The target is dynein light chain from Ascaridoidea: MEQKLRVSLTVSKMTSDMEQDAIACAKIAAVKYQSKSDIAAYVREQFDKRYMPRWHCIVADDFGYSVVPDPMNYICFELGSYGVLLFKSG

The starting binder is a nanobody, numbered sequentially: QVQLVESGGGVVQAGGSLRLSCAASGSGFSIVYMAWYRQAPGNVRRLVAAIAAISDVTNYEDSVRGRFTISRDNAENTVSLQMNSLKPEDTAIYYCNVDYYDRVTKRYEESWGQGTQVTVSS

Predicted starting complex, target first:
């Protein structure tokens, strides 16, 4: 049985196109891969290709974070049971 | 709130082709992700192909890679699945699946089609 992957935004500081693309890429990765590391790597790689390096991505059940992203290049959302942080810095 | 209308299923001989289509209707939404799933008799529903609405990112099940092509028409909110070199193993009910952003409620939601039968005979 395939798990339903509900999406809920925690914070978004990016264009609506980028936001929607981050969510779509994460869902595609979550269907293809079971490993959180593989999901994070896939999303990061797609964003490096499309929106220029350097992106960073964390996928975990529960985490705290403190980052200083480039302006308008950061999103944090829930995908099913885990959180996704995606941002550009450097 | 998004309604999906599927079409294009049917019966075809092995080696043949079919094109499935799924149109999303409603207002006040943005499509995020569109996909085709299939369910063969006695089996669970499984992903066939998916496409992101903004980028060119796609994903295909290994058994259909090179034979099936997913594509979208953003102006018509339509996703299509071109199925070439069909095999009897492709026989299944095919379901359209869409994730969308509802601009009124400001939530991400999903919708499923009713399914369309594809039967590939020898």
């Amino acid at each position: 049985m395939e798990q339903k992957l509900r999406v809920s935004l925690t914070v978004s500081k990016m264009t609506s196109d980028m936001e929607q693309d981050a969510i779509a890429c994460a869902k595609i990765a979550a269907v293809k891969y079971q490993s959180k590391s593989d999901i994070a790597a896939y999303v990061r790689e797609q964003f490096d290709k499309r929106y220029m390096p350097r992106w960073h991505c964390i996928v975990a059940d529960d985490f705290g974070y403190s980052v200083v992203p480039d302006p308008m290049n950061y999103i944090c959302f829930e995908l099913g049971s885990y959180g996704v942080l995606l941002f550009k810095s450097g | 709130q998004v309604q999906l209308v599927e079409s294009g299923g049917g019966v075809v001989q092995a080696g043949g082709s079919l094109r499935l289509s799924c149109a999303a209707s409603g207002s006040g939404f943005s499509i995020v992700y569109m996909a085709w799933y299939r369910q063969a008799p006695g089996n669970v529903r499984r992903l066939v192909a998916a496409i992101a609405a903004i980028s060119d990112v796609t994903n295909y099940e290994d058994s259909v890679r090179g034979r099936f092509t997913i594509s979208r028409d953003n102006a018509e909110n339509t996703v299509s699945l071109q199925m070439n070199s069909l095999k009897p193993e492709d026989t299944a009910i095919y379901y359209c699946n869409v994730d969308y952003y509802d601009r009124v409620t400001k939530r991400y939601e999903e919708s499923w089609g009713q399914g369309t039968q594809v039967t590939v005979s020898s």

Every structure and binding outcome here comes from prediction rather than measurement.

Q: Binder Ile54 touches target Asp17 and Asp21, while binder Tyr108 meets target Val7, Leu9 and Ile23 and hydrogen-bonds to Glu19. True or false: with p.Ile54Pro and p.Tyr108Phe, predicted binding falls short of the starting design's.

A: True, by far, and the candidate cannot be placed reliably. Proline constrains the backbone and phenylalanine lacks a hydroxyl, so either could be responsible.

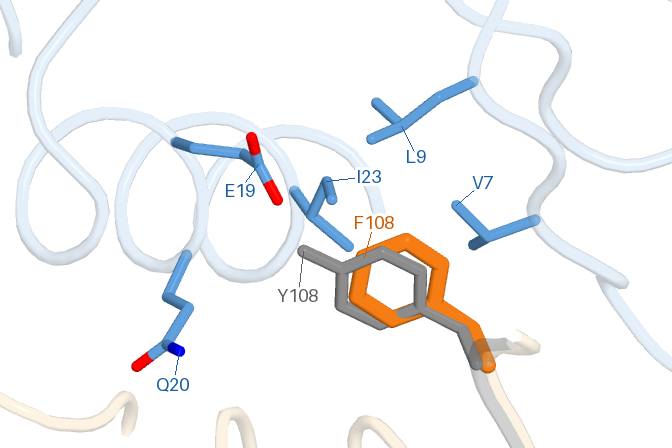
The p.Tyr108Phe replacement is overlaid on the earlier pose, old side chain gray and new orange, with target residues including Glu19 and Ile23 in blue. In every panel, a dashed line is a polar contact in that particular model; only those that persist from model to model count as bonds in the text.

Q: Binder Val57 and Asn59, in CDR2, both rest against target Ile28. Do p.Val57Ala and p.Asn59His weaken or strengthen the predicted association?

A: They strengthen it, making this the parent sequence for subsequent candidates. Ala57 grazes target Ile28 and Tyr42, His59 reaches target Val31 and Lys32, and the backbone of binder Thr58 hydrogen-bonds to Lys32. Together, the replacements may seat this stretch better along the helix.

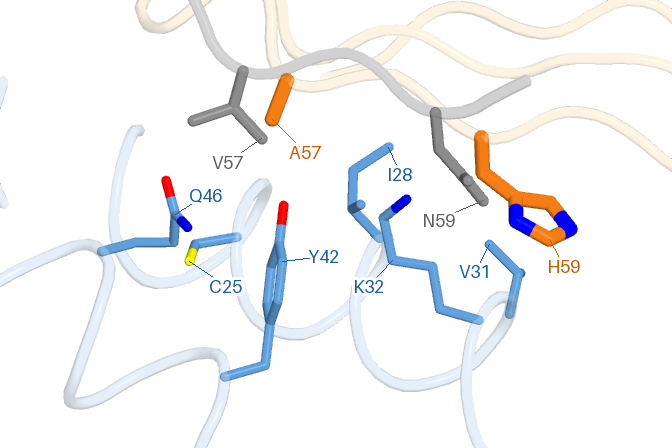
Here p.Val57Ala and p.Asn59His appear with target Ile28, Val31, Lys32 and Tyr42.

Q: Binder Ile54, in CDR2, now contacts target Asp17, Gln20 and Asp21. True or false: p.Ile54Ala makes a weaker predicted binder.

A: True, much weaker, with no dependable binding mode. A methyl group is probably too small to cover this patch.

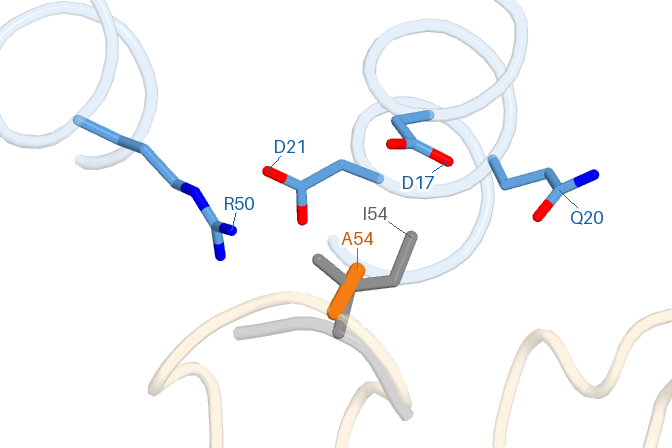
Target Asp17, Gln20 and Asp21 are drawn with p.Ile54Ala.

Q: Binder Tyr33 lies against target Lys27 and Ile28, while binder Asn97 has no consistent partner. Where does p.Tyr33Glu with p.Asn97Tyr land relative to the parent sequence?

A: Far below it in predicted binding, with its placement uncertain. Glutamate may suit the nonpolar Ile28 poorly, or the added tyrosine may crowd its neighbours.

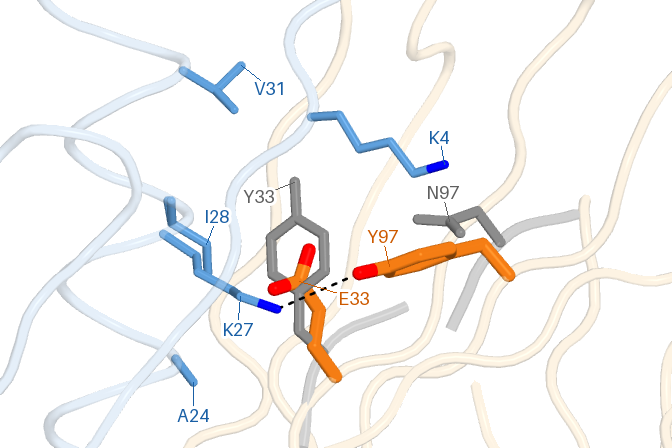
Here p.Tyr33Glu and p.Asn97Tyr appear with target Lys27, Ile28 and Val31.

Q: Binder Ile54 still adjoins target Asp17 and Asp21, and binder Tyr108 bonds to target Glu19. True or false: with p.Ile54Asp and p.Tyr108Phe, the nanobody is no longer expected to bind as well.

A: True, by a wide margin, and no clear pose emerges. Repulsion between aspartates is plausible, but the missing hydroxyl could also matter.

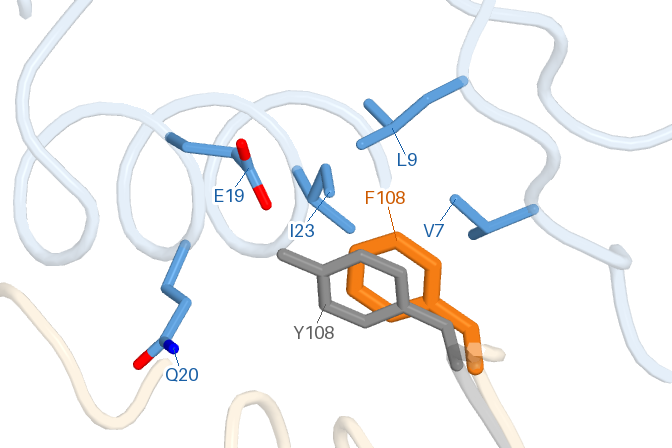
The earlier pose carries an overlay of p.Tyr108Phe, with target Val7, Leu9 and Glu19.

Q: Binder Val32, in CDR1, touches target Gln20 and Ala24. Does p.Val32His weaken or strengthen the modelled association?

A: It strengthens it and joins the parent sequence. His32 keeps both partners, binder Ser30 gains a hydrogen bond to target Gln20, and the binder's Ser55 backbone gains one to target Asp21. These bonds may outweigh the packing lost elsewhere.

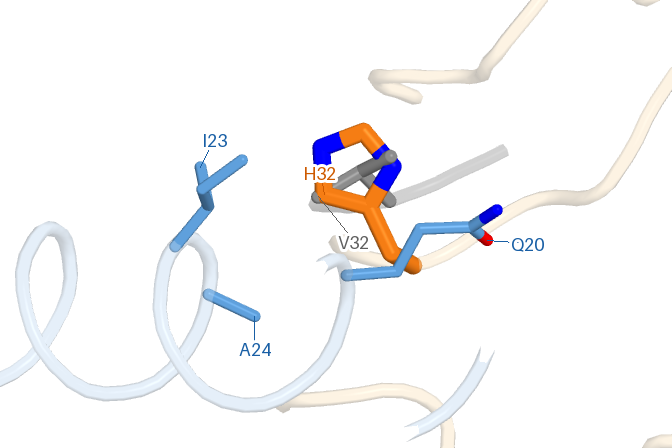
Target Gln20, Ile23 and Ala24 are drawn with p.Val32His.

Q: Binder Ser55 and Tyr108 hydrogen-bond to target Asp21 and Glu19, respectively, and binder Ala57 meets target Ile28, Tyr42 and Gln46. True or false: p.Ser55Asp, p.Ala57Asn and p.Tyr108Phe make a weaker predicted binder.

A: True, far weaker, and the complex is poorly defined. Asp55 may repel target Asp21, though the three effects cannot be separated.

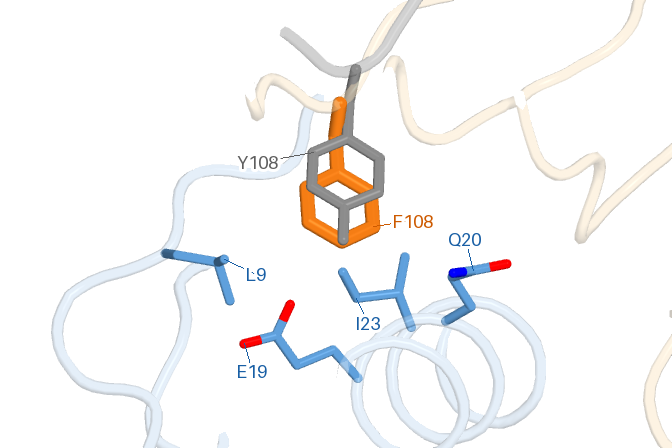
Here p.Tyr108Phe appears with target Glu19, Gln20 and Ile23.

Q: Binder Ser55 bonds to target Asp21 through both side chain and backbone. Where does p.Ser55Trp land relative to the parent sequence?

A: On par in predicted binding, so serine stays. Trp55 leans on target Gln46 and Arg50, apparently trading hydrogen bonds for packing of similar value.

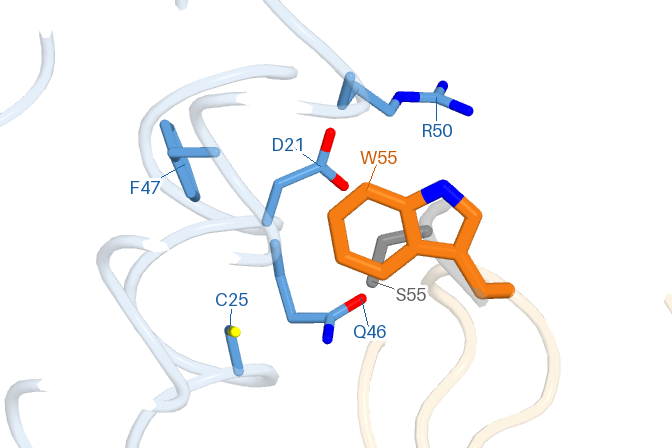
Target Asp21, Gln46 and Arg50 are drawn with p.Ser55Trp.

Q: Binder Ile54 touches target Asp17, Asp21 and Arg50. True or false: with p.Ile54Val, predicted binding no longer matches the parent sequence's.

A: True, it is predicted to bind less well. Val54 keeps Asp21 and makes a backbone hydrogen bond to Arg50, but loses Asp17. The shorter reach may be the cost in this setting.

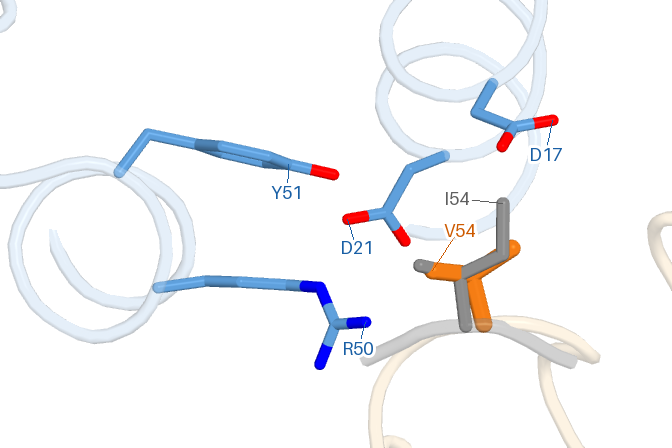
Here p.Ile54Val appears with target Asp17, Asp21 and Arg50.

Q: Binder Ser30 and Ser55 hydrogen-bond to target Gln20 and Asp21, respectively. Do p.Ser30Val and p.Ser55Trp weaken or strengthen the computed association?

A: They weaken it. Val30 touches Gln20 without bonding, and Trp55 again meets target Gln46 and Arg50. Since tryptophan alone is neutral, losing the Ser30 hydroxyl is the likelier cause.

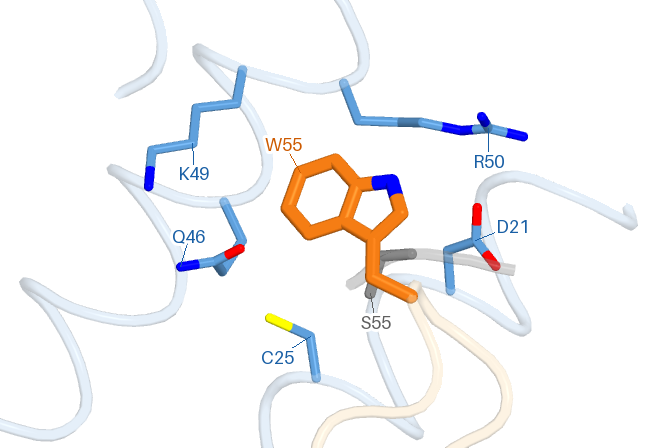
The view shows p.Ser55Trp with target Asp21, Gln46 and Arg50.

Q: Binder Ile54 touches target Asp17, Asp21 and Arg50, binder Ser55 bonds to Asp21, and binder Asp99, in CDR3, forms salt bridges with target Lys4 and Lys27. True or false: p.Ile54Val, p.Ser55Trp and p.Asp99Asn make a weaker predicted binder.

A: False, it is predicted to be stronger, and all three enter the parent sequence. Val54 touches Asp21, Trp55 spreads across target Asp21, Cys25, Gln46, Phe47 and Arg50, and Asn99 only brushes target Leu5 and Lys27. Binder His32 now hydrogen-bonds to Lys27. Valine may give tryptophan room to settle between the helices, although Asn99's share is unknown.

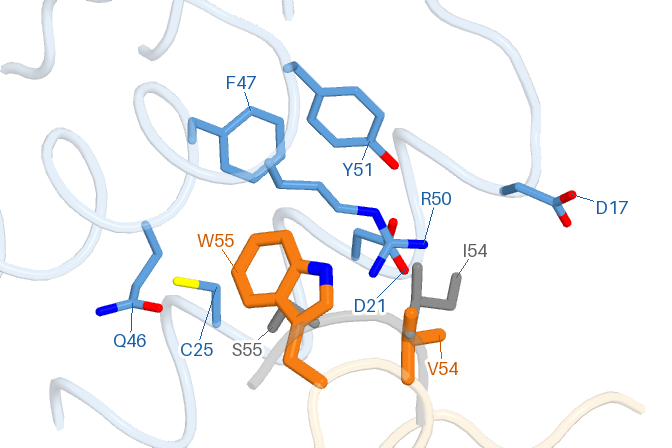
Here p.Ile54Val and p.Ser55Trp appear with target Asp21, Cys25, Phe47 and Arg50.

Q: Binder Ala52, in CDR2, lightly contacts target Ala24 and Ile28. Where does p.Ala52Phe land relative to the parent sequence?

A: Far below it in predicted binding, without a trustworthy pose. There is probably no room for a ring so close to the helix.

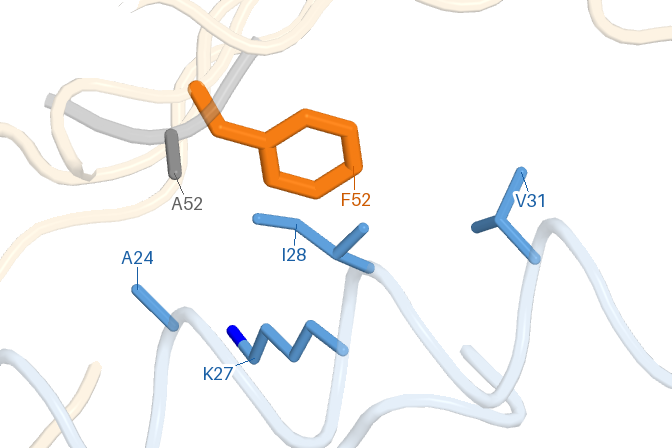
Target Ala24 and Ile28 are drawn with p.Ala52Phe.

Q: Binder Val54 touches target Asp21, while binder His59 meets target Val31 and Lys32 and hydrogen-bonds to Val31's backbone. True or false: with p.Val54Ile and p.His59Asn, the nanobody is no longer expected to bind as well.

A: True, predicted binding declines. Both restored residues keep the same partners, so the contacts do not explain the loss.

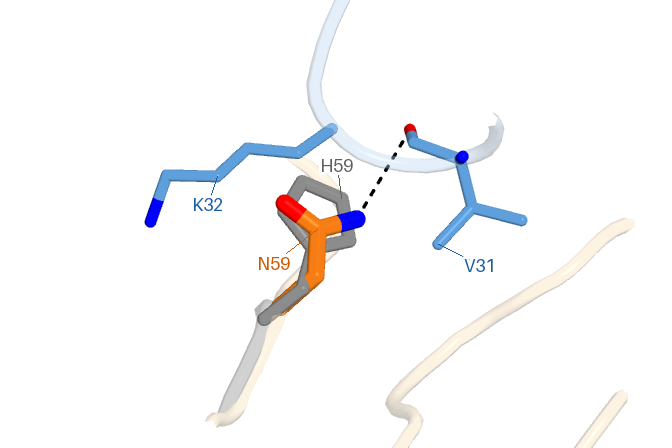
Here p.His59Asn appears with target Val31 and Lys32.

Q: Binder Ser30 hydrogen-bonds to target Gln20, and binder Asn99 skims target Leu5 and Lys27. Do p.Ser30Leu and p.Asn99Trp weaken or strengthen the predicted association?

A: They weaken it greatly. Trp99 bonds to the target's Leu5 backbone and meets its Val7, Ile23, Lys27 and Leu79, but Leu30 finds no lasting partner and binder His32 leaves Lys27. Those losses may outweigh the added packing.

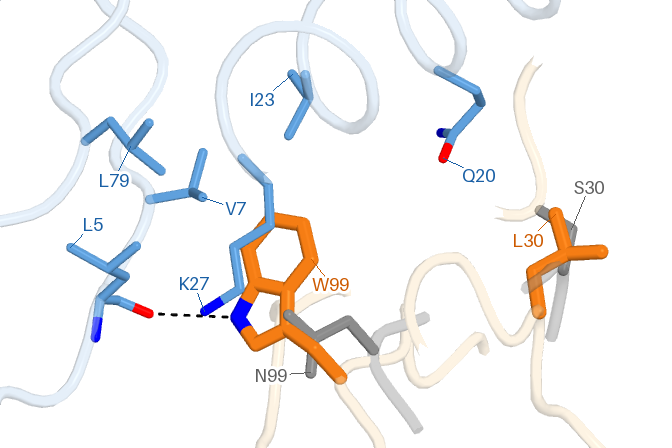
Target Val7, Gln20, Ile23 and Lys27 are drawn with p.Ser30Leu and p.Asn99Trp.

Q: Binder Trp55 spans target Cys25, Phe47 and their neighbours, and binder His59 holds target Val31 and Lys32. True or false: p.Trp55Ser and p.His59Asn make a weaker predicted binder.

A: True, much weaker, with no reliable placement. Serine probably cannot fill the space the indole leaves, though Asn59 may contribute.

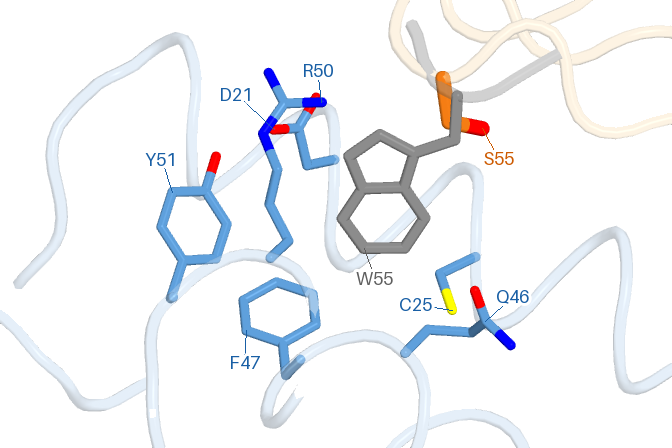
The earlier pose carries an overlay of p.Trp55Ser, with target Cys25, Phe47 and Arg50.

Q: Binder His32 touches target Ile23 and Ala24 and bonds to Lys27; binder Tyr108 covers target Val7, Leu9, Gln20 and Ile23 and bonds to Glu19. Where does p.His32Asp with p.Tyr108Ile land relative to the parent sequence?

A: Far below it in computed binding, and its orientation is unresolved. Removing both rings plausibly costs packing and hydrogen bonds together.

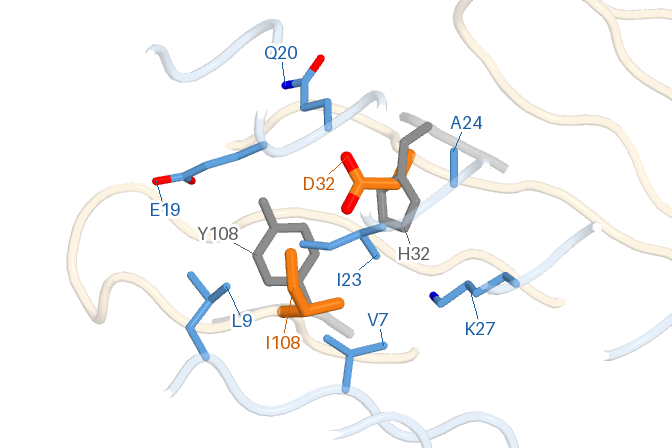
Here p.His32Asp and p.Tyr108Ile appear with target Glu19, Ile23 and Lys27.

Q: In the binder's CDR3, Asn99 grazes target Leu5 and Lys27, Tyr101 grazes target Glu19 and Gln20, and Glu110 lacks a steady partner. True or false: with p.Asn99Tyr, p.Tyr101Lys and p.Glu110Asp, predicted binding falls short of the parent sequence's.

A: True, far short. Tyr99 engages target Val7, Ile23 and Lys27, Lys101 forms a salt bridge with Glu19, and Asp110 stays unengaged. Binder His32 loses target Ala24 and Lys27, suggesting that bulk at position 99 may displace it.

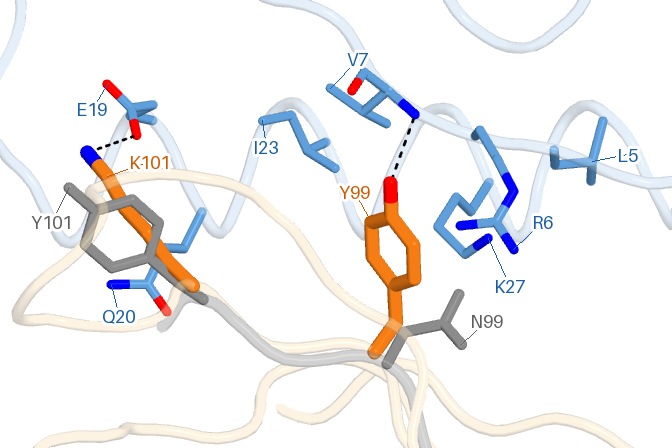
Target Val7, Glu19 and Lys27 are drawn with p.Asn99Tyr and p.Tyr101Lys.

Q: The backbone of binder Thr58 bonds to target Lys32, while binder Tyr108 covers target Val7, Leu9, Glu19, Gln20 and Ile23. Do p.Thr58Asp and p.Tyr108Asn weaken or strengthen the modelled association?

A: They weaken it sharply. Asp58 keeps the backbone bond, and Asn108 still bonds to Glu19 and touches Ile23, but loses the rest. Binder Ser30 and His32 also lose hydrogen bonds. A polar group alone seems unable to replace the ring, though Asp58 could share the blame.

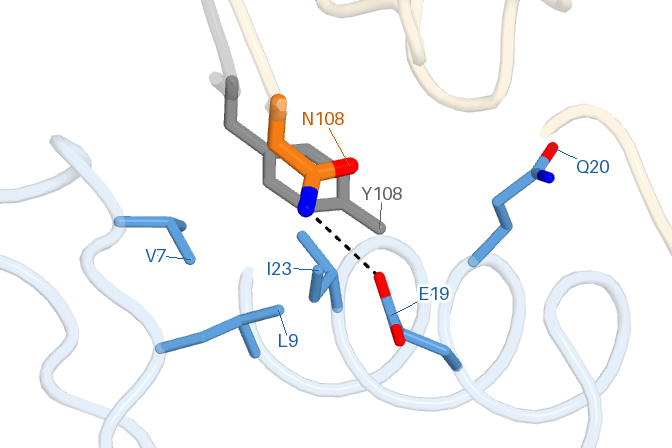
Here p.Tyr108Asn appears with target Val7, Leu9, Glu19 and Ile23.

Q: Binder Tyr33, in CDR1, rests against target Leu5, Lys27 and Ile28. True or false: p.Tyr33Phe makes a weaker predicted binder.

A: False, predicted binding barely shifts, and tyrosine stays. Phe33 keeps the same partners, suggesting that the ring matters more than the hydroxyl.

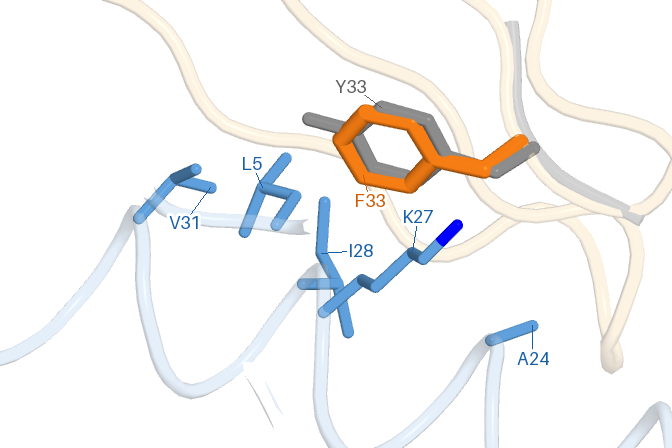
Target Leu5, Lys27 and Ile28 are drawn with p.Tyr33Phe.

The best design carries p.Val32His, p.Ile54Val, p.Ser55Trp, p.Val57Ala, p.Asn59His and p.Asp99Asn. It has a confidently modelled interface and is predicted to bind far better than the start: QVQLVESGGGVVQAGGSLRLSCAASGSGFSIHYMAWYRQAPGNVRRLVAAIAAVWDATHYEDSVRGRFTISRDNAENTVSLQMNSLKPEDTAIYYCNVNYYDRVTKRYEESWGQGTQVTVSS

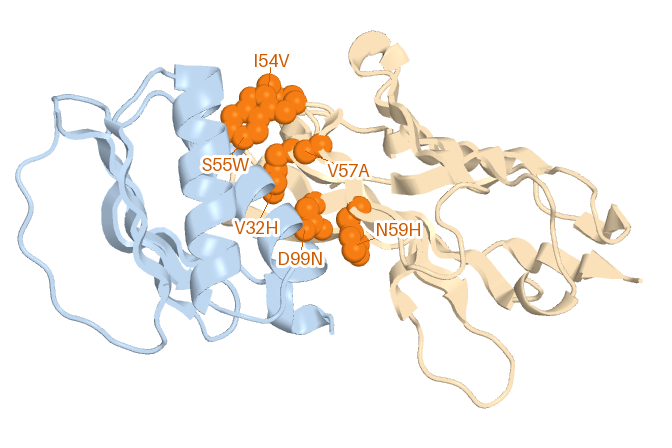
The whole complex shows the target in pale blue, the binder in pale orange and the changed side chains as orange spheres.

The predictions favor a binder that follows the target helix from Glu19 to Lys32. On the binder, that means a hydrogen-bonding serine at 30, histidine at 32, an aromatic ring at 33, and small Ala57 paired with His59. Binder Tyr108 supplies both nonpolar packing and a bond to target Glu19. Binder position 54 suits a branched hydrophobic residue, and Trp55 pays off in the company of Val54 and Asn99.

They disfavor bulk at binder position 52 and alanine at 54. Less certainly, because these come with other replacements, they also disfavor acids facing target Asp21, large rings at binder position 99 and loss of the ring at 108.